# Minibinder variants against threonylcarbamoyl-AMP synthase

The target is threonylcarbamoyl-AMP synthase from *Stenotrophomonas maltophilia*.

Target sequence: MKELTLDSAVATLRAGGVIAYPTEAVWGLGCDPSHEAAVHMVLRLKQRPIEKGMILVAADLAQLEGWVRLQALPDARQRAVLASWPGANTWILPAGPRAQPWVTGEHSGIAVRISAHPLVAELCRAWGGPLVSTSANLAGEPPARRREELDPRLLRLLDGILDGETGGLAQPTPIRDALSGNVLRS

Starting binder: SVSVAEHFAALFRLGGKEAERYGKRLLEIMAVNAELERKYAAEGKTRKQADREKEDDNWWLEYDRQQ

Predicted complex (target, then binder):
């Protein structure tokens, strides 16, 4: 398992690698959402059905261009989404043409957030786009809030770790459906 | 979970050395997952039951229920 800098994390992601990095509440796993094999590797690590879809995290709205169709929402919904960001709020938005089935699952929407966590934002800026984000745990095991809680078996299966601190959020980010306004995770 | 066939389809779209690297990692992941499945079977739990007890990825179930 390799200790990464921002530069080597970007190189690892570009090569289709899967990395661990800290997020708002828990440690996350990330990969290039455009890299089909990398996303499948994350799904296999998590034993996650492809139908469930994945969350993407980004540093700014420009990075979500092509991934979401924000303009498909009524204006009031667009404003509500944008007003919540950067911040610990995940929204399901209508999917754009860049969003492939390995990230949307069986849905017409895609779950995304623009993170205010400094390291997440820094990583996404250095990477130049959104990243897959899911909790850094093996299937059925608890998520990690501190680095020492990361399962050594998981770490040996990753292409590296970008060390840092989680953001102190008590629970993973809330999730809302932007079209309906319904709460999916509070 | 992602089927092995779907995973191999993704690998076939890769080049030779990249496909070999991913194939090796897939086998390592499958071994760890098999160990976890044996652990949960010995505890009288399925992986889905264990996931529900952790409550970490159920938001998509709520999304489907609301559709």
């Amino acid at each position: 398992m390799k200790e990464l800098t921002l530069d080597s994390a970007v190189a690892t992601l570009r090569a289709g690698g899967v990395i661990a990095y800290p997020t708002e509440a828990v440690w996350g796993l990330g990969c290039d959402p455009s890299h089909e094999a990398a996303v499948h590797m994350v799904l296999r690590l998590k034993q996650r059905p492809i139908e469930k879809g994945m969350i993407l995290v980004a540093a700014d709205l420009a990075q979500l261009e092509g991934w979401v169709r924000l303009q498909a929402l009524p204006d009031a919904r667009q404003r509500a989404v944008l007003a919540s960001w950067p911040g610990a709020n995940t929204w399901i938005l209508p999917a754009g043409p860049r969003a492939q089935p390995w990230v949307t699952g069986e849905h017409s929407g895609i779950a995304v957030r623009i993170s205010a966590h400094p390291l997440v934002a820094e990583l996404c800026r250095a990477w130049g786009g959104p990243l897959v984000s899911t909790s850094a745990n093996l299937a059925g095991e608890p998520p990690a809030r501190r680095r020492e809680e990361l399962d050594p078996r998981l770490l040996r299966l990753l292409d590296g770790i970008l060390d840092g601190e989680t953001g102190g959020l008590a629970q993973p980010t809330p999730i809302r459906d932007a079209l309906s306004g319904n709460v999916l995770r509070s | 979970s992602v089927s092995v066939a779907e995973h191999f389809a993704a690998l076939f779209r890769l080049g030779g050395k990249e496909a070999e690297r991913y194939g090796k990692r897939l086998l390592e992941i499958m071994a760890v997952n098999a160990e976890l499945e044996r652990k949960y079977a010995a505890e009288g739990k399925t992986r889905k039951q264990a996931d529900r007890e952790k409550e970490d990825d159920n938001w998509w179930l709520e999304y489907d229920r609301q559709q």

All structures and outcomes here are computed predictions rather than measurements, and real binding may differ.

## 1. Glu55Asp

Binder loop residue Glu55 has no stable target partner. Does shortening it matter?

The variant performs comparably in silico, so the starting design remains the template, the best design so far. Asp55 only grazes target Ser135.

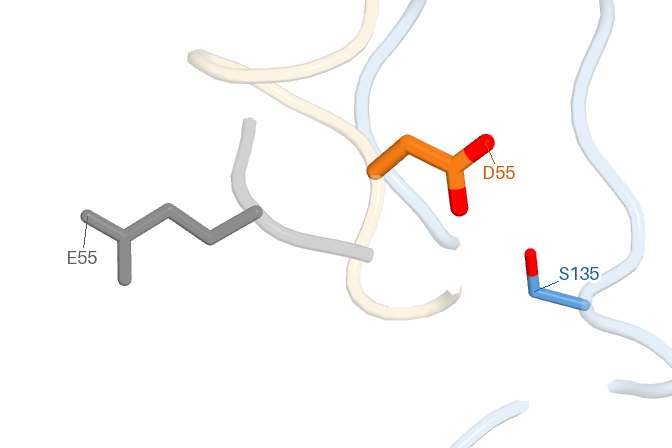
Glu55Asp near target Ser135, with the old binder overlaid on the new pose: old side chain gray, new orange, target blue. The close-ups each come from a single predicted structure, whose polar contacts are dashed; the discussion ignores those that don't recur across predictions.

## 2. Arg25Tyr and Trp60Tyr

Binder Arg25 touches target Met41 and Leu157 and forms a salt bridge with Asp159, while binder Trp60 rests against target Lys52. Can tyrosine replace both?

The calculation disfavors this variant. Tyr25 keeps arginine's contacts except the salt bridge, and Tyr60 meets target Arg48 and Lys52. The lost charge, the smaller ring at 60, or both could be responsible.

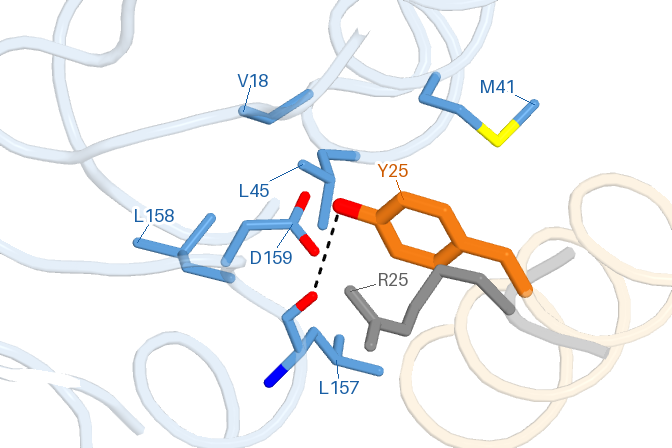
Arg25Tyr with target Met41, Leu157 and Asp159.

## 3. Glu35Gln and Asp51His

Binder Glu35 brushes target Arg153, and binder Asp51 hydrogen-bonds to the backbone of target Gly140. What follows from replacing both acids?

The result is about even, and the template stays. Gln35 has no lasting contact, while His51 lies against target Gly140 and bonds to Glu141's backbone, perhaps an equal trade.

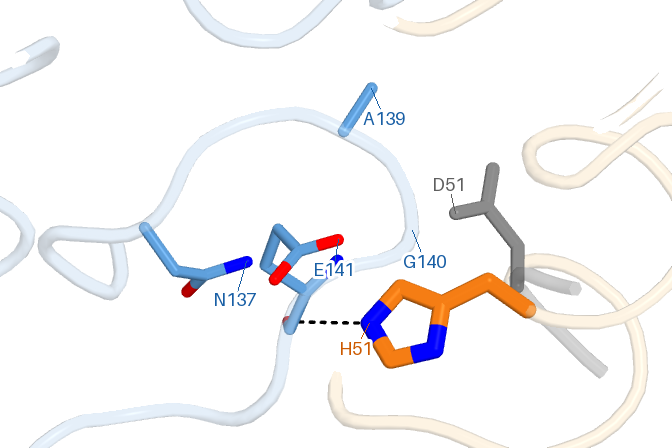
Asp51His with target Ala139, Gly140 and Glu141.

## 4. Val2Tyr and His7Tyr

In the binder's first helix, Val2 touches target His40, Leu43 and Arg44, and binder His7 touches target His40, Met41 and Arg44. How do two tyrosines fare?

They roughly match the template, which is retained. Tyr2 disengages, but Tyr7 covers target His40, Leu43 and Arg44 and adds backbone hydrogen bonds, possibly compensating.

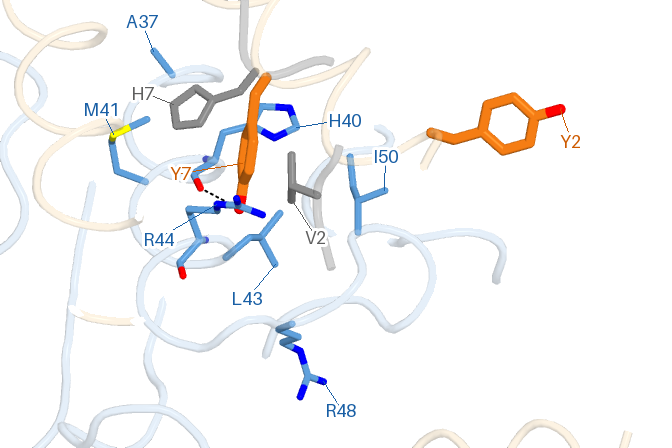
His7Tyr and Val2Tyr with target His40, Leu43 and Arg44.

## 5. Tyr22Leu and Asp56Pro

Tyr22, in the binder's second helix, bonds to target Gly16's backbone and contacts His35, Ala37 and Met41. Binder loop residue Asp56 skims target Ser135 and Arg185. What do leucine and proline change?

The calculation has no real preference, so neither is kept. Leu22 retains only target Met41, while Pro56 meets target Ser135 and Pro143 and bonds through its backbone to Arg185. A loss and a gain may cancel.

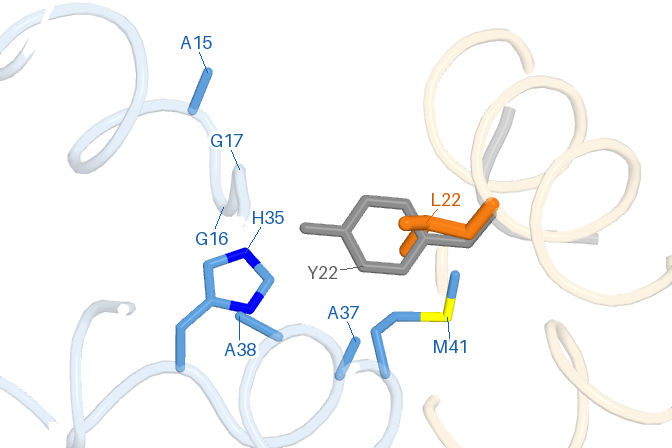
Tyr22Leu with target Gly16, His35, Ala37 and Met41.

## 6. Ser3Glu, Leu11Ile and Glu55Asp

Binder Ser3 just reaches target Arg44, and binder Leu11 and Glu55 lack stable partners. What happens when all three change?

The variant slightly outperforms in silico and becomes the template. Glu3 forms a salt bridge with target Arg44 and touches Pro49, though it nears the like-charged Glu51. Ile11 reaches target Met41, and Asp55 grazes target Gln171. Since Glu55Asp alone is neutral, the new charge pair or hydrophobic contact seems the likelier cause.

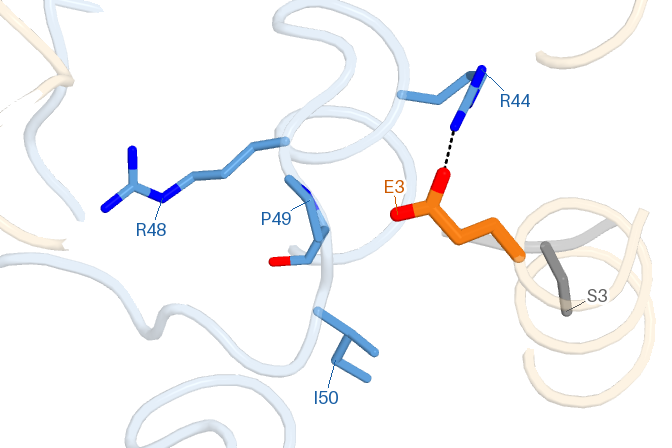
Ser3Glu with target Arg44 and Pro49.

## 7. Glu6Arg and Asp56Pro

Binder Glu6 lightly contacts target His40 and Ile50. Binder Asp56 now pairs with target Lys46 and hydrogen-bonds to Ser135. How do arginine and proline compare?

They are slightly favored by the calculation, and both carry forward. Arg6 lies against target Ile50 and bridges to Glu51, while Pro56 meets target Pro172 and bonds through its backbone to Arg185. Complementary charge and a stiffer loop may each help, but neither is tested alone.

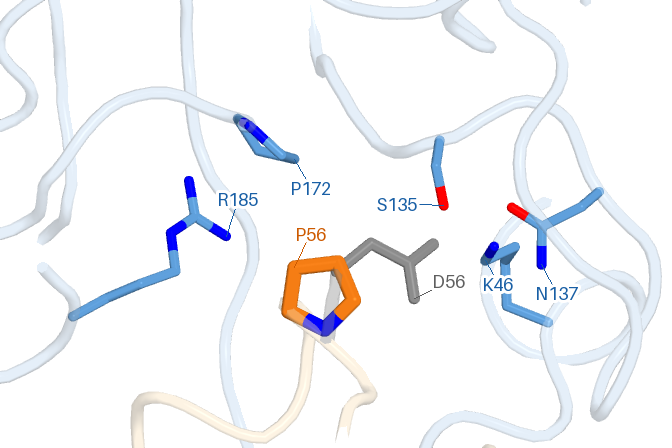
Asp56Pro with target Lys46, Ser135, Pro172 and Arg185.

## 8. Glu28Trp

Glu28, in the binder's second helix, scarcely reaches target Leu157. What does a large aromatic ring do here?

It makes little difference in silico and is not adopted. Trp28 rests on target Arg156 and Leu157, but contacts with target Ala15, His35 and Ala37 are lost elsewhere, possibly offsetting that gain.

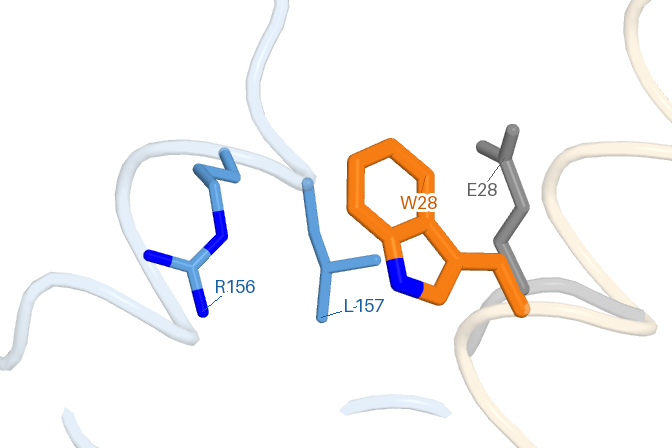
Glu28Trp with target Arg156 and Leu157.

## 9. Arg13Lys, Tyr22Leu and Trp60Tyr

Binder Arg13 pairs with target Glu36; binder Tyr22 hydrogen-bonds to target Gly16 and His35; binder Trp60 covers target Arg48, Pro49 and Lys52. What comes of shrinking all three?

This variant underperforms in silico. Lys13 loses the salt bridge, Leu22 merely brushes target Ala37 and Met41, and Tyr60 keeps only target Lys52. Any of these losses could contribute.

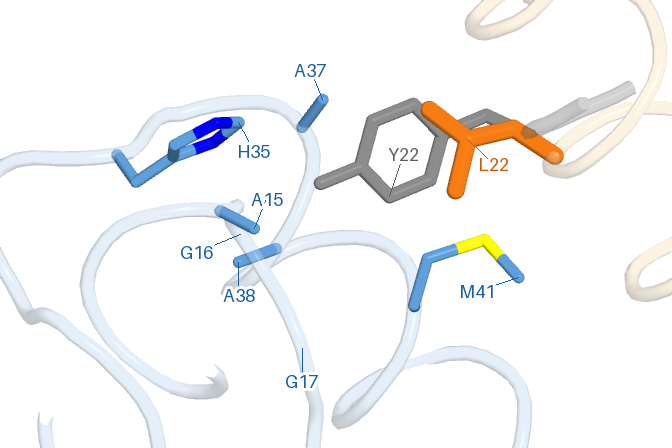
Tyr22Leu with target Gly16, His35, Ala37 and Met41.

## 10. Arg25Lys

Binder Arg25 lies along target Met41 and Leu157, bonds to Leu157's backbone and pairs with Asp159. How does lysine compare?

The two come out about level, and arginine stays. Lys25 packs less extensively but preserves the hydrogen bond and salt bridge, suggesting that either long, positive side chain serves.

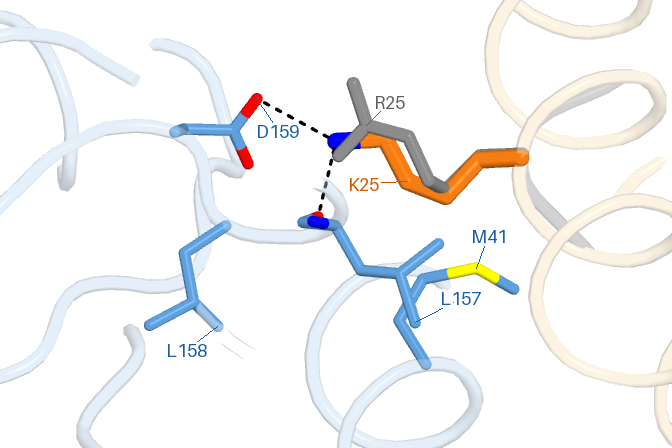
Arg25Lys with target Met41, Leu157 and Asp159.

## 11. Asp51Ser

Asp51, in the binder's third helix, now only skims target Gly140. Does a small, uncharged side chain matter?

The calculation is essentially indifferent, leaving the template unchanged. Ser51 makes the same faint contact, so removing the charge alone appears to offer little.

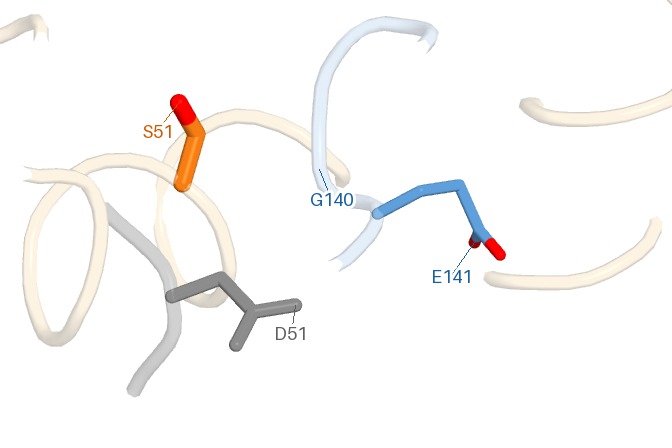
Asp51Ser with target Gly140 and Glu141.

## 12. Leu14Tyr, Leu26Ile and Trp60Asp

Binder Leu14 touches target Ala37, binder Leu26 meets target Met41 and Arg44, and binder Trp60 spans target Arg48, Pro49 and Lys52. How does this combination fare?

It is disfavored by the calculation. Tyr14 adds a hydrogen bond to target His35 and Ile26 keeps leucine's partners, but Asp60 retains only target Lys52. Losing tryptophan's broad surface is the likeliest cause, although the mutation is not isolated.

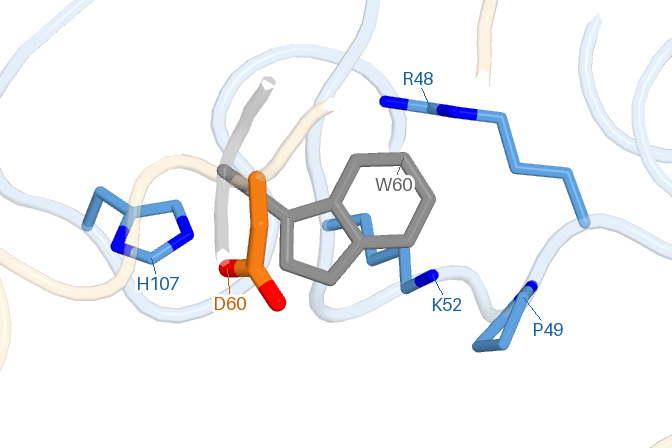
Trp60Asp with target Arg48, Pro49 and Lys52.

## 13. Arg47Met

In this template, Arg47 of the binder's third helix has no persistent target contact. What does methionine do?

Methionine slightly outperforms arginine in silico and enters the template. Met47 settles against target Ala139, whose methyl group plausibly suits a nonpolar neighbor.

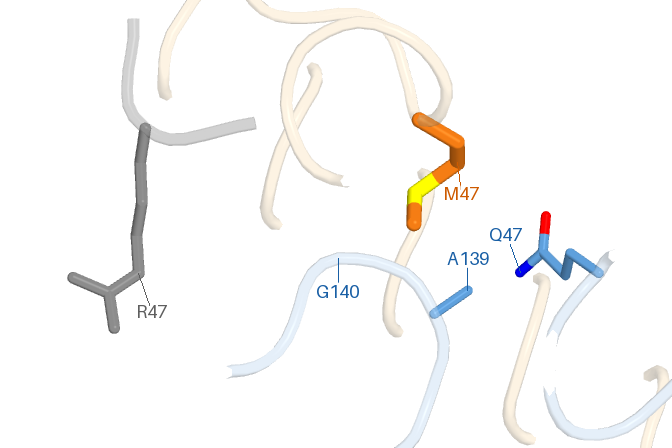
Arg47Met near target Gln47, Ala139 and Gly140, with the old binder overlaid on the new pose.

## 14. Asp51Ile

Binder Asp51 again hydrogen-bonds to target Gly140's backbone. What happens with isoleucine, whose side chain cannot?

The calculation favors this variant, making it the template. Ile51 joins binder Met47 against target Ala139, and binder Asp55 picks up a bond to target Gly140's backbone. Since the serine and histidine variants are neutral, hydrophobic packing probably explains the gain, though those variants lack Met47.

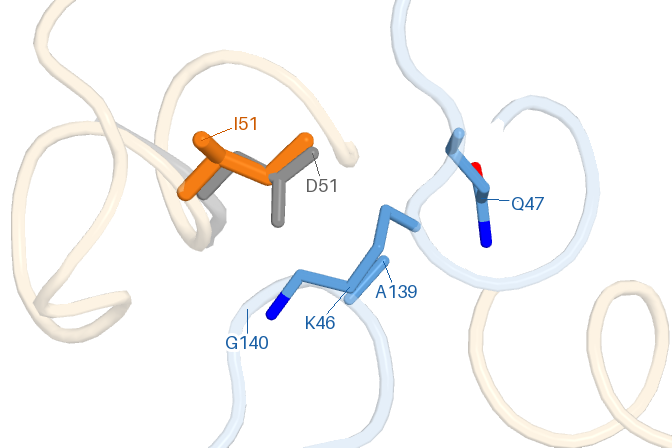
Asp51Ile with target Ala139 and Gly140.

## 15. Glu3Trp, His7Asp and Lys39Arg

Binder Glu3 pairs with target Arg44 and contacts Ile50; binder His7 touches both and bonds to target His40; binder Lys39 pairs with target Glu141. What does mutating them together do?

Performance in silico hardly moves, and the template stands. Trp3 lies on target Arg44 and Pro49, while Asp7 keeps the His40 bond and takes over the Arg44 salt bridge, probably compensating. Arg39 still pairs with target Glu141 but approaches the positive Arg153.

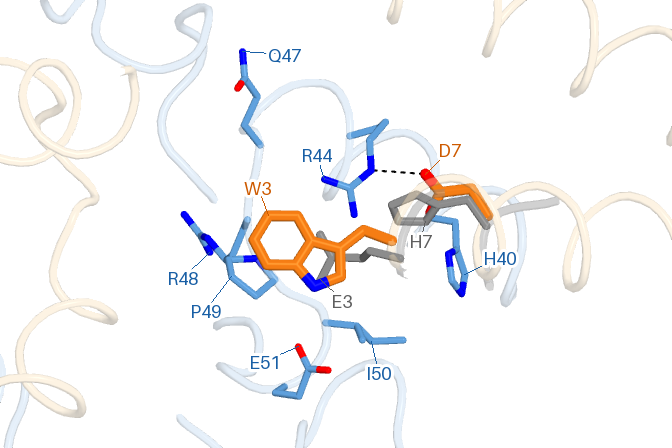
Glu3Trp and His7Asp with target His40, Arg44, Pro49 and Ile50.

## 16. Tyr22Phe

Binder Tyr22 hydrogen-bonds to target His35 and the backbone of Gly16. Does its hydroxyl matter?

The variant probably underperforms in silico and is not kept. Phe22 still nestles among target Gly16, His35, Ala37, Ala38 and Met41, so the missing hydrogen bonds may account for the difference.

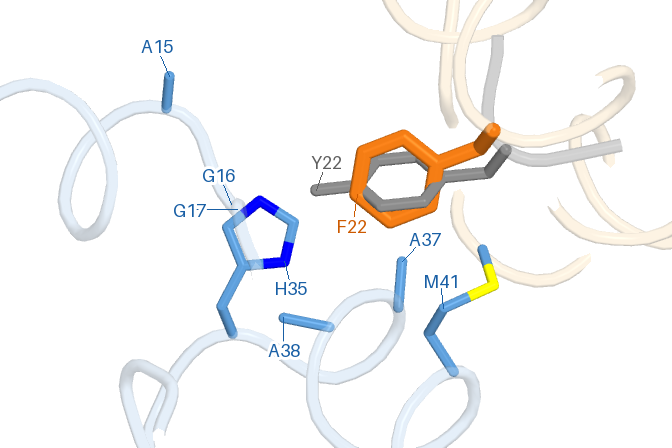
Tyr22Phe with target Gly16, His35, Ala37, Ala38 and Met41.

## What the predictions favor

Variant 14 is the best overall, far outperforming the start in silico. It carries Ser3Glu, Glu6Arg, Leu11Ile, Arg47Met, Asp51Ile, Glu55Asp and Asp56Pro.

Final binder: SVEVARHFAAIFRLGGKEAERYGKRLLEIMAVNAELERKYAAEGKTMKQAIREKDPDNWWLEYDRQQ

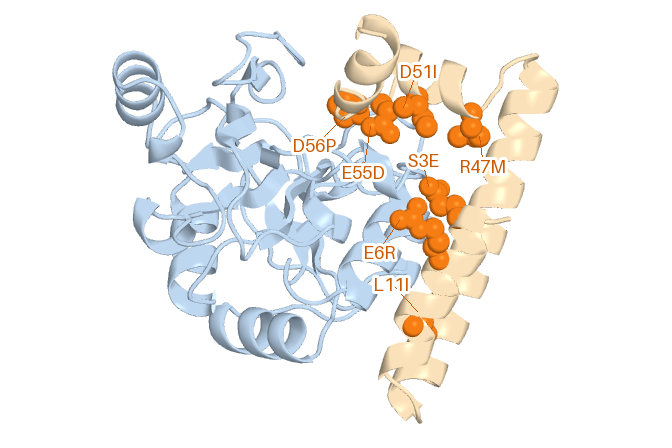
The final complex, with the target pale blue, the binder pale orange and the mutated side chains as orange spheres.

The clearest predicted preference, supported by single mutations, is for nonpolar side chains at binder positions 47 and 51, beside target Ala139. Binder Glu3 near target Arg44, Arg6 near target Ile50, Ile11 on target Met41, and the binder's Asp55 and Pro56 are favored only in combinations.

The modelled interface also rests on binder Tyr22, a ring that can hydrogen-bond; arginine or lysine at 25, facing target Asp159; and the broad ring of binder Trp60. Binder Ile29, Val32, Leu36 and Trp59 supply hydrophobic packing, and Asn33 and Asp57 polar bonds, although none of these is varied.

The predictions argue against replacing binder Trp60, since every variant that does so is disfavored, albeit alongside other mutations. They also suggest caution about removing the binder's Tyr22 hydroxyl or its salt bridges at positions 13 and 25.